Editing a nanobody against a molybdate transport regulator

The target is the molybdate transport system regulatory protein from Cytophagales, possibly a single domain of it.

Target sequence: MAYKVKSRLWLESDEEMLLGMGRLRLLKALQVCGSISGAAKELGMSYRKAWHLIDSSNSHSKQPLVEKSTGGKNGGGAKLTPYGEKLLSNFEHLAAKCETFLEEEMDKMDWS

Starting nanobody, numbered sequentially along the chain: EVQLVESGGGLVQAGGSLRLSCVASGIKYFPYSHAWYRQPPGNERDWVATISFFLTLYADSVKGRFTVSRDNAKNTLYLQMNSLEPEDTATYYCWDDPNKIWGQGTLVTVSS

A model of the two together, with the target as the first chain:
């Protein structure tokens, strides 16, 4: 039997949640799908919930994380801004390093 | 300098299987976000699958037939392709999202 360490990370701005795992999954799905409705479908959440999470994240960030990708006849979806892509990448890096660090420290300790 | 090298492409009959590999070199640890793309002859590069810290996603055209995976110890990304169809014929590329780097590609040809 082996113990496994778990953690939860989120970013805050002005004591409000900016990015946690739920919002990060949504932003990543949006990056891939190119639309809020596609991202919501992939994650099994309603379009309204997806939109509210995105809008909340935009209002608490220093720059918008998501913008319309409108153009031409068909209208458009949504996409991450360059700032949104940077934050998503930074948090992914941070979260992964945190997970690795915790696992390594667990291995150094006596849990018997 | 980071480089990506795909391998495992070749000629296969419809209904067959192939496993593609993408080996990353010039790094000490494997970045977290990667994707597979494919370029059919005479067409644009299309997204196939994404694997990240947060989630794994597939294009509808390959869902249920293709599986992306990682081996961090070997700095290798895999694409298992089952139930191949002639429409899967393309040059397959891996993409390292953190470094914004493409591999050179590996050709997959699916015959009737």
């Amino acid at each position: 039997m082996a113990y496994k360490v778990k953690s939860r990370l989120w970013l805050e701005s002005d004591e409000e949640m900016l990015l946690g795992m739920g919002r990060l999954r949504l932003l990543k799905a949006l990056q891939v799908c190119g639309s809020i409705s596609g991202a919501a479908k992939e994650l099994g959440m309603s379009y309204r919930k997806a939109w509210h999470l995105i809008d909340s994240s935009n209002s608490h960030s220093k720059q918008p994380l998501v913008e319309k990708s409108t153009g031409g006849k068909n209208g458009g979806g949504a996409k991450l801004t360059p700032y949104g892509e940077k934050l998503l990448s930074n948090f992914e890096h941070l979260a992964a390093k945190c997970e690795t660090f915790l696992e390594e420290e667990m291995d150094k300790m006596d849990w018997s | 300098e980071v480089q990506l090298v795909e391998s495992g492409g070749g000629l296969v009959q419809a209904g067959g299987s192939l496993r593609l590999s993408c080996v990353a070199s010039g790094i000490k640890y494997f970045p977290y976000s990667h994707a597979w793309y494919r370029q059919p002859p005479g067409n644009e590069r299309d997204w196939v699958a994404t694997i990240s810290f947060f989630l794994t996603l597939y294009a509808d055209s390959v869902k249920g037939r293709f599986t992306v995976s990682r081996d961090n110890a070997k700095n290798t990304l895999y694409l298992q392709m089952n139930s191949l169809e002639p429409e899967d014929t393309a040059t397959y590329y891996c993409w390292d999202d953190p470094n914004k780097i493409w591999g050179q590609g590996t050709l997959v040809t699916v015959s009737s």

All structures and binding changes described here are a computational model's predictions, not observations.

Could I trouble you to assess whether F53Y makes this a better or a worse binder? Neither; it is predicted to stay comparable, so the starting design remains the running best. The binder's F53, in the CDR2 loop, lies against target M21, E92, A95 and E99. Tyrosine loses the E99 contact and a backbone hydrogen bond to E92 but keeps the rest, which suggests that either aromatic ring suits this surface.

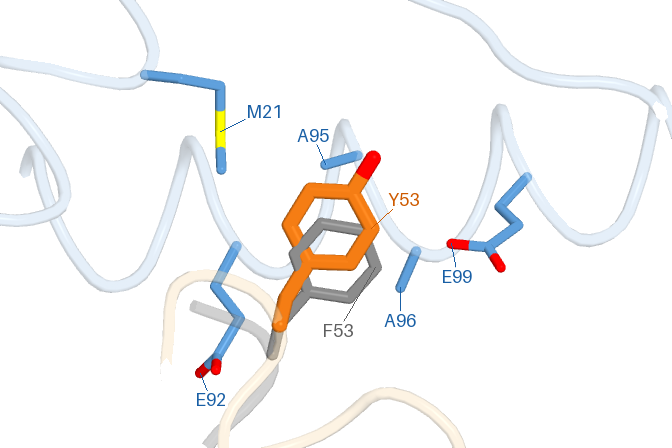
F53Y, with the old side chain in gray, the new one in orange, and target M21, E92, A95, A96 and E99 in blue. Only one of the repeated predictions is pictured each time, with dashes for its possible hydrogen bonds; a bond that most other predictions lack is treated as absent in the text.

Is S33P + T50S + S52A an upgrade? No, a large predicted downgrade. In the running best, S33 in CDR1 hydrogen bonds to target K28 and E92, S52 in CDR2 grazes the same pair, and T50 rests on target V32. The variant cannot be placed reliably. Proline cannot donate serine's hydrogen bonds, but the round does not isolate that edit.

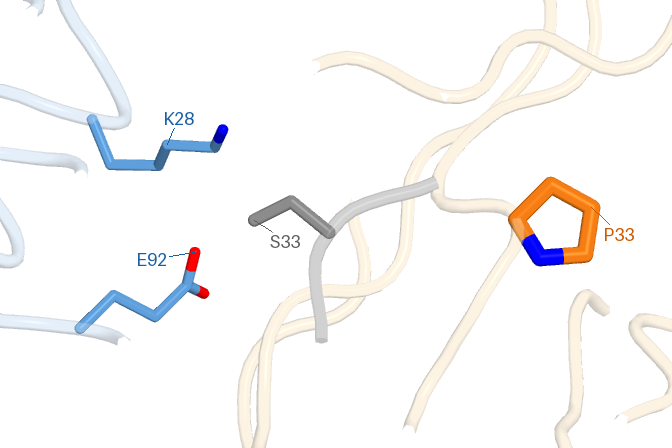
S33P near target K28 and E92, with the variant overlaid on the earlier design's pose.

What does S52K alone do to target engagement? Probably much weaker engagement, the model predicts, and it finds no dependable binding arrangement. A plausible reading is that a long, positive lysine fits poorly where a small serine sat beside the target's equally positive K28.

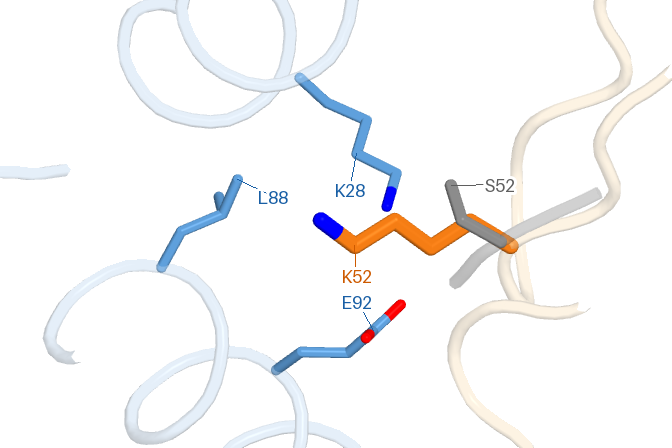
S52K superimposed on the earlier design's pose, with target K28, L88 and E92.

Would you expect a better or a worse binder from S52E + F53L + L57Y? A far worse one, by prediction. These CDR2 edits add a negative charge near target E92, remove the ring lying on target M21, and enlarge a leucine that meets target A29, V32 and E42. Without a trustworthy complex, we cannot divide the blame.

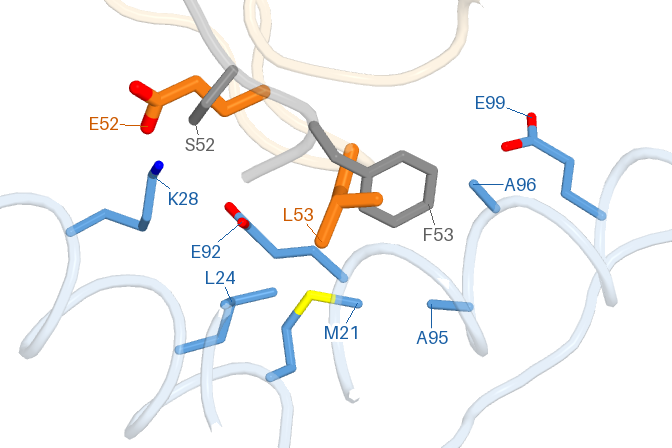
F53L and S52E among target M21, L24, K28, E92 and A95.

Is S52N + F53Y + D97Q an upgrade? No, it is computed to be a severe downgrade, with its placement uncertain. The binder's D97, in CDR3, only brushes target K28 before the edit. Since F53Y alone is tolerated, suspicion falls on S52N, D97Q or the combination.

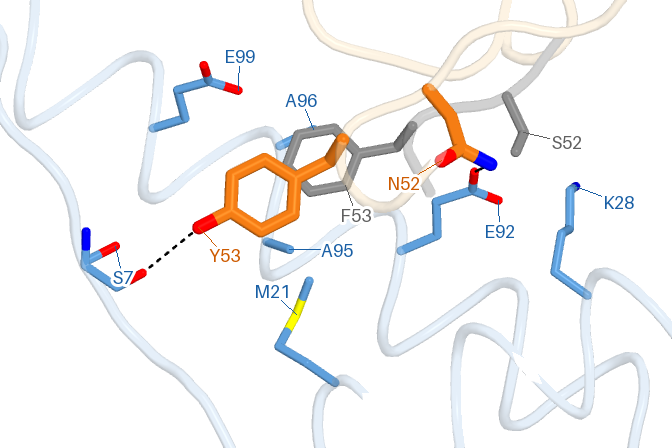
F53Y and S52N with target M21, K28, E92, A95 and E99.

Can you predict the consequence of S33P + L55I + L57Q for engagement? Much weaker engagement is expected. Between them, the binder's two leucines cover target R25, K28, A29, V32 and E42. Reshaping that greasy patch while removing serine's hydroxyl at binder position 33 may be too much, but there is no reliable structure to check.

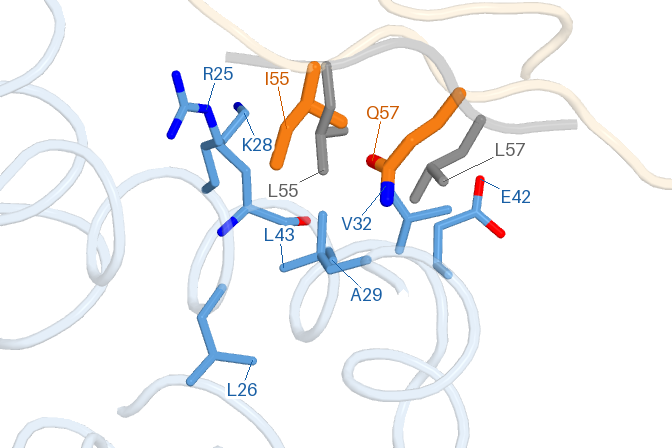
L55I and L57Q facing target R25, K28, A29, V32 and E42.

Does S33E give a better or a worse binder? A worse binder, in the model. Serine hydrogen bonds to both target K28 and E92, whereas glutamate forms a salt bridge with K28 and brings its negative charge close to E92. That repulsion may outweigh the bridge, a backbone hydrogen bond to E92, and new contacts from binder P31 and Y32.

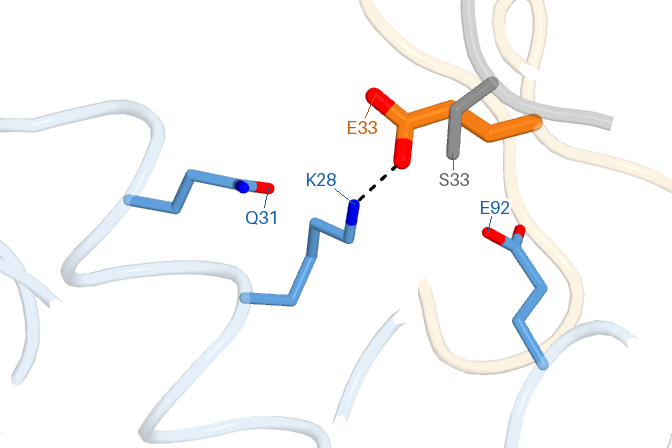
S33E beside target K28, Q31 and E92.

Is F53A an upgrade? No, a predicted downgrade. Phenylalanine spans target M21, E92, A95 and E99, while alanine scarcely reaches E92, and the binder's neighbouring F54 loses touch with target K28. Binder Y32 gains a hydrogen bond to target H93, but apparently that cannot replace the surface the ring covers.

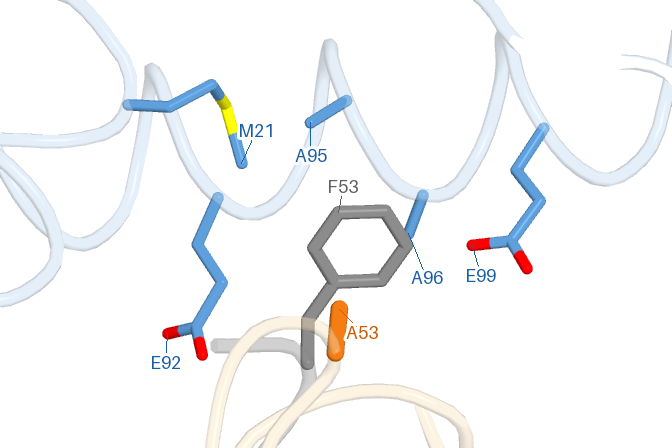
F53A with target M21, E92, A95, A96 and E99.

What happens to engagement with L57F? It is predicted to weaken sharply. Leucine sits against target A29, V32 and E42, and the phenylalanine variant has no convincing bound position. Both side chains are hydrophobic, so the likelier problem is the size and shape of a rigid ring.

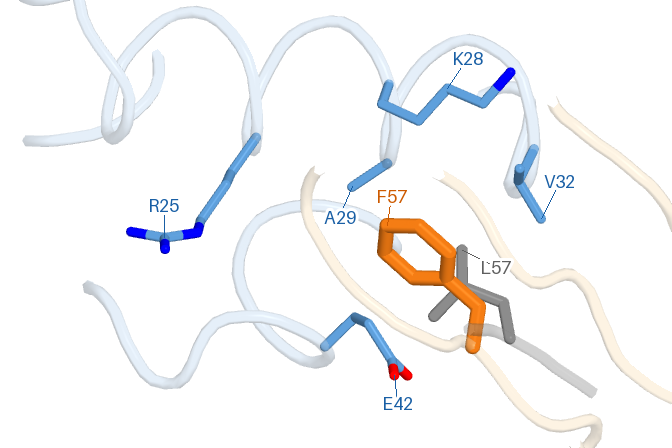
L57F near target R25, K28, A29, V32 and E42.

Could you assess whether Y32E makes a better or a worse binder? A far better binder, by prediction, and it becomes the running best. In CDR1, tyrosine contacts only target A96. Glutamate lies against target E92, H93 and A96 and hydrogen bonds to H93. The loop also engages more widely: binder F30 reaches target K97 and T100, and binder P31 meets A96. A bond to H93 also appears in the less successful S33E and F53A variants, so the gain probably owes something to this broader fit.

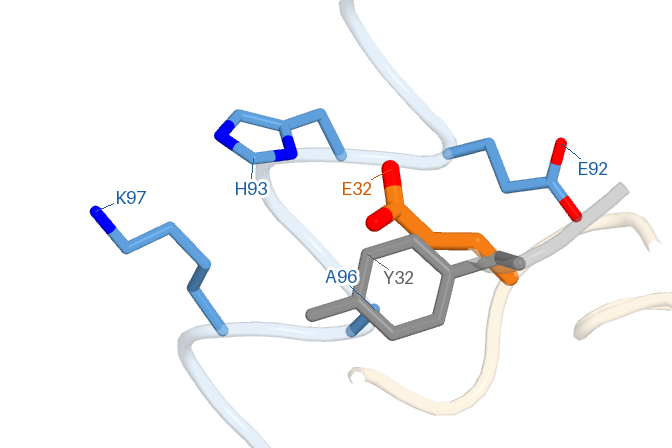
Y32E alongside target E92, H93, A96 and K97.

With Y32E carried forward, is P31L an upgrade? No, more of a predicted sidegrade, and it is not kept. Leucine retains proline's contact with target A96 and adds E99. Binder Y29 comes onto target H93, A96 and K97, but binder F30 leaves K97 and T100, and binder T50 leaves target V32. The gains and losses seem to cancel.

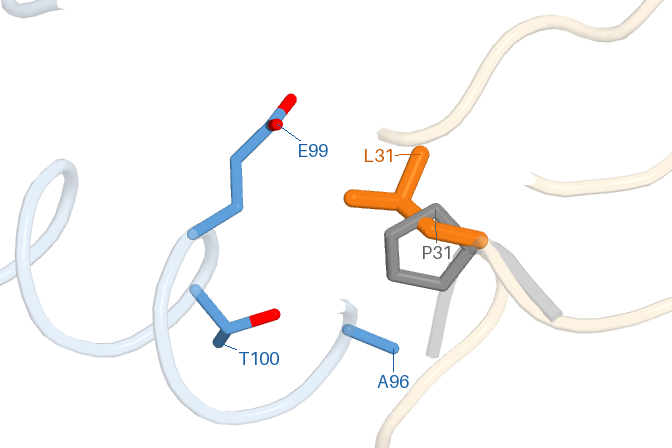
P31L next to target A96, E99 and T100.

How should F54W affect engagement? The model expects weaker engagement. The binder's F54, in CDR2, nestles among target M21, L24, R25, K28, L88, F91 and E92. Tryptophan gives up K28, L88 and F91 while picking up A95, and binder F30, T50 and S52 lose contacts too. Perhaps the larger ring cannot sit in the same recess and shifts its neighbours.

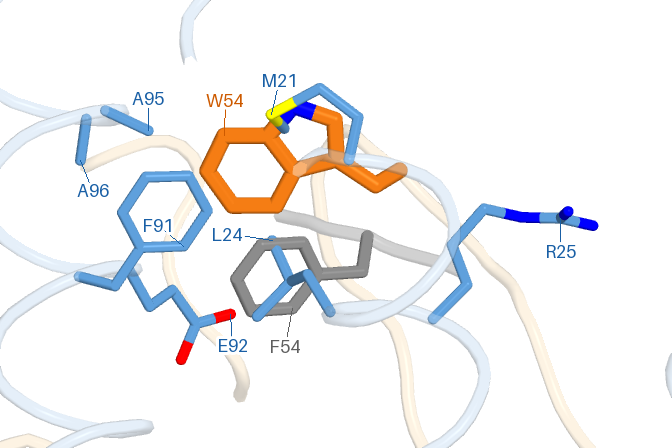
F54W among target M21, L24, R25, F91, E92 and A95.

Does S52V leave us with a better or a worse binder? A far worse one is predicted. In the running best, serine rests against target K28, whereas valine leans on E92, and binder S33 loses a hydrogen bond to E92. Binder F30 comes away from target K97 and T100, while binder D97 gains a salt bridge to K28 but nears the negative E92. Having no hydroxyl beside this charged target pair may be the difficulty.

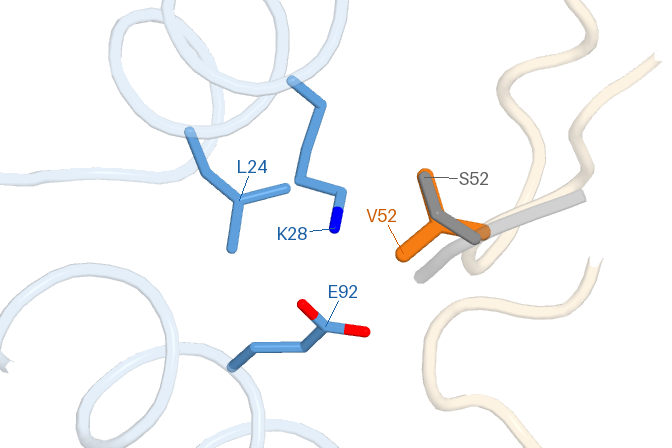
S52V with target L24, K28 and E92.

Is T50A + F53V + L55I an upgrade? No, a large computed downgrade. Alanine hardly reaches target V32, valine keeps only target A95 and A96 of the ring's partners, and isoleucine adds target L43 to R25 and K28. In CDR1, Y29 replaces F30 on target K97 and T100. Losing the ring plausibly contributes, given F53A, though the edits are not separated here.

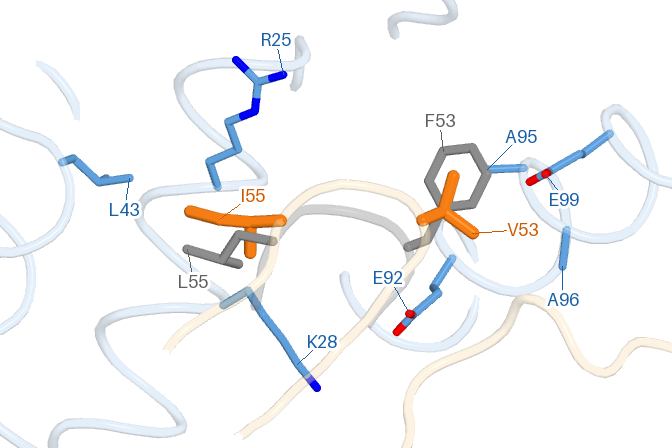
F53V and L55I with target R25, K28, L43, A95 and A96.

What would you predict for engagement after S52G? Probably much weaker engagement, according to the model. Glycine loses serine's contact with target K28 and only skims E92, and binder F54 also parts from K28. Smallness is evidently not enough; the missing hydroxyl or a floppier loop could be responsible.

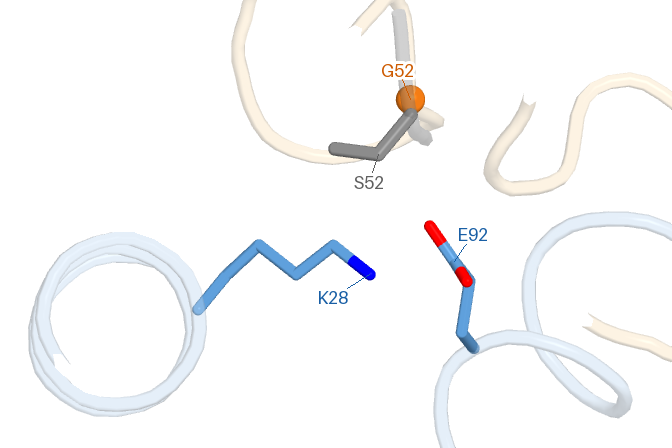
S52G beside target K28 and E92.

Is the binder better or worse with T50K + S52G + F54Y? Far worse, as computed, and no credible complex emerges. The round puts a long, charged side chain where threonine meets target V32, and adds a hydroxyl to the ring near target L24 and F91. Since S52G is already very damaging alone, we learn little about its companions.

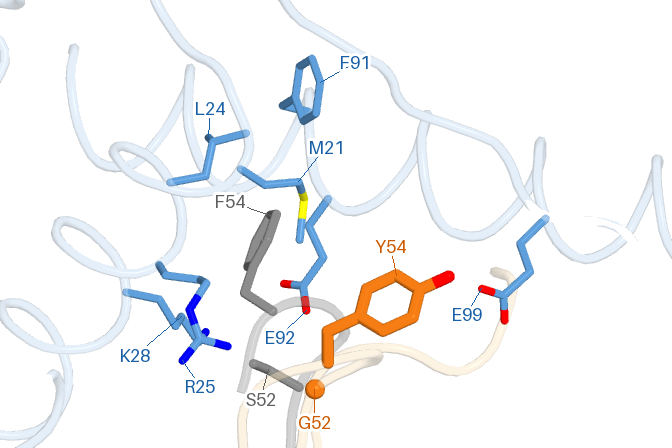
F54Y and S52G overlaid on the earlier design's pose, with target M21, L24, R25, K28, F91 and E92.

Is S33H an upgrade? No, a modelled sidegrade, so serine stays. Histidine keeps the hydrogen bond to target K28 and the backbone bond to E92, losing the side-chain bond to E92. This suggests that the position has room for a larger polar residue, and that glutamate's earlier trouble comes from charge.

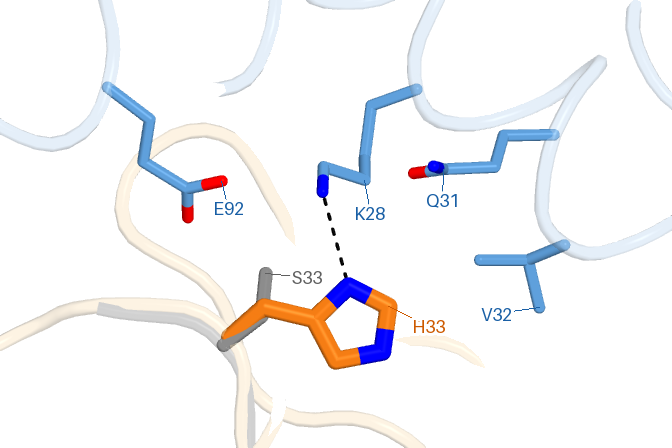
S33H near target K28, Q31, V32 and E92.

What follows for engagement from S52T + F54V + L55Q? Stronger engagement is predicted, and this becomes the running best. Threonine keeps a hydroxyl and the contact with target K28. Valine touches only target L24 and R25, much less than phenylalanine does. Glutamine gives up leucine's contact with K28 but stays on R25 and hydrogen bonds to its backbone. Meanwhile binder F53 reaches target L24, and binder L57 reaches K28. These gains may offset the costs, which include binder E32 leaving target A96 and nearing E92, and binder T50 leaving target V32. No single edit can claim the credit.

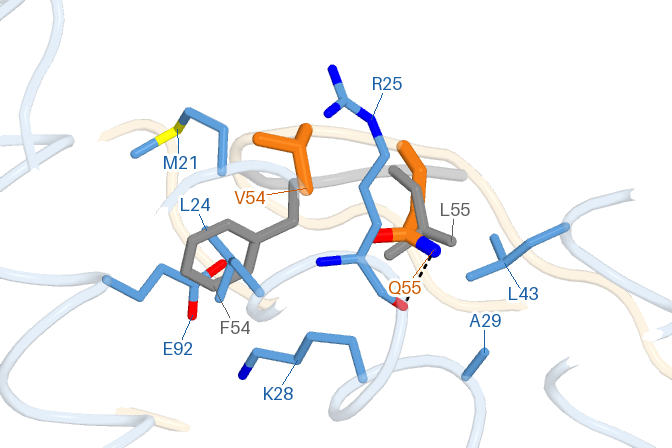
F54V and L55Q with target M21, L24, R25, K28 and A29.

The best design overall carries Y32E + S52T + F54V + L55Q. It is predicted to bind far better than the start, with a confidently modelled interface.

Final sequence: EVQLVESGGGLVQAGGSLRLSCVASGIKYFPESHAWYRQPPGNERDWVATITFVQTLYADSVKGRFTVSRDNAKNTLYLQMNSLEPEDTATYYCWDDPNKIWGQGTLVTVSS

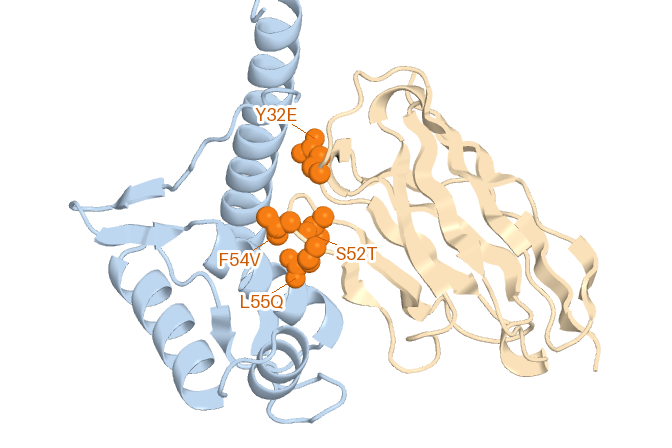
The whole final complex, with the target pale blue, the binder pale orange, and the side chains changed by Y32E + S52T + F54V + L55Q as orange spheres.

So what does this target want from a binder? Along the target helix running from E92 to E104, the predictions favor a closely fitted CDR1. Glutamate at binder position 32 hydrogen bonds to target H93, binder F30 and P31 supply nonpolar contact around target A96, and the binder's own K28 forms a salt bridge with target E104. Beside the target's K28 and E92, they favor uncharged polar side chains: serine or histidine at binder position 33, and a small hydroxyl-bearing residue at 52, either serine or, in the final combination, threonine.

They also favor an aromatic ring at binder position 53, over target M21 and A95, and leucine at 57, against target A29 and V32. Valine at 54 and glutamine at 55 suit the area around target R25, at least together with threonine at 52. From the framework, W47 rests on target V32 and K63 pairs with target E42. The binder edits that the predictions discourage are a negative charge at 33, lysine, valine or glycine at 52, trimming away the ring at 53, and extra aromatic bulk at 54 or 57.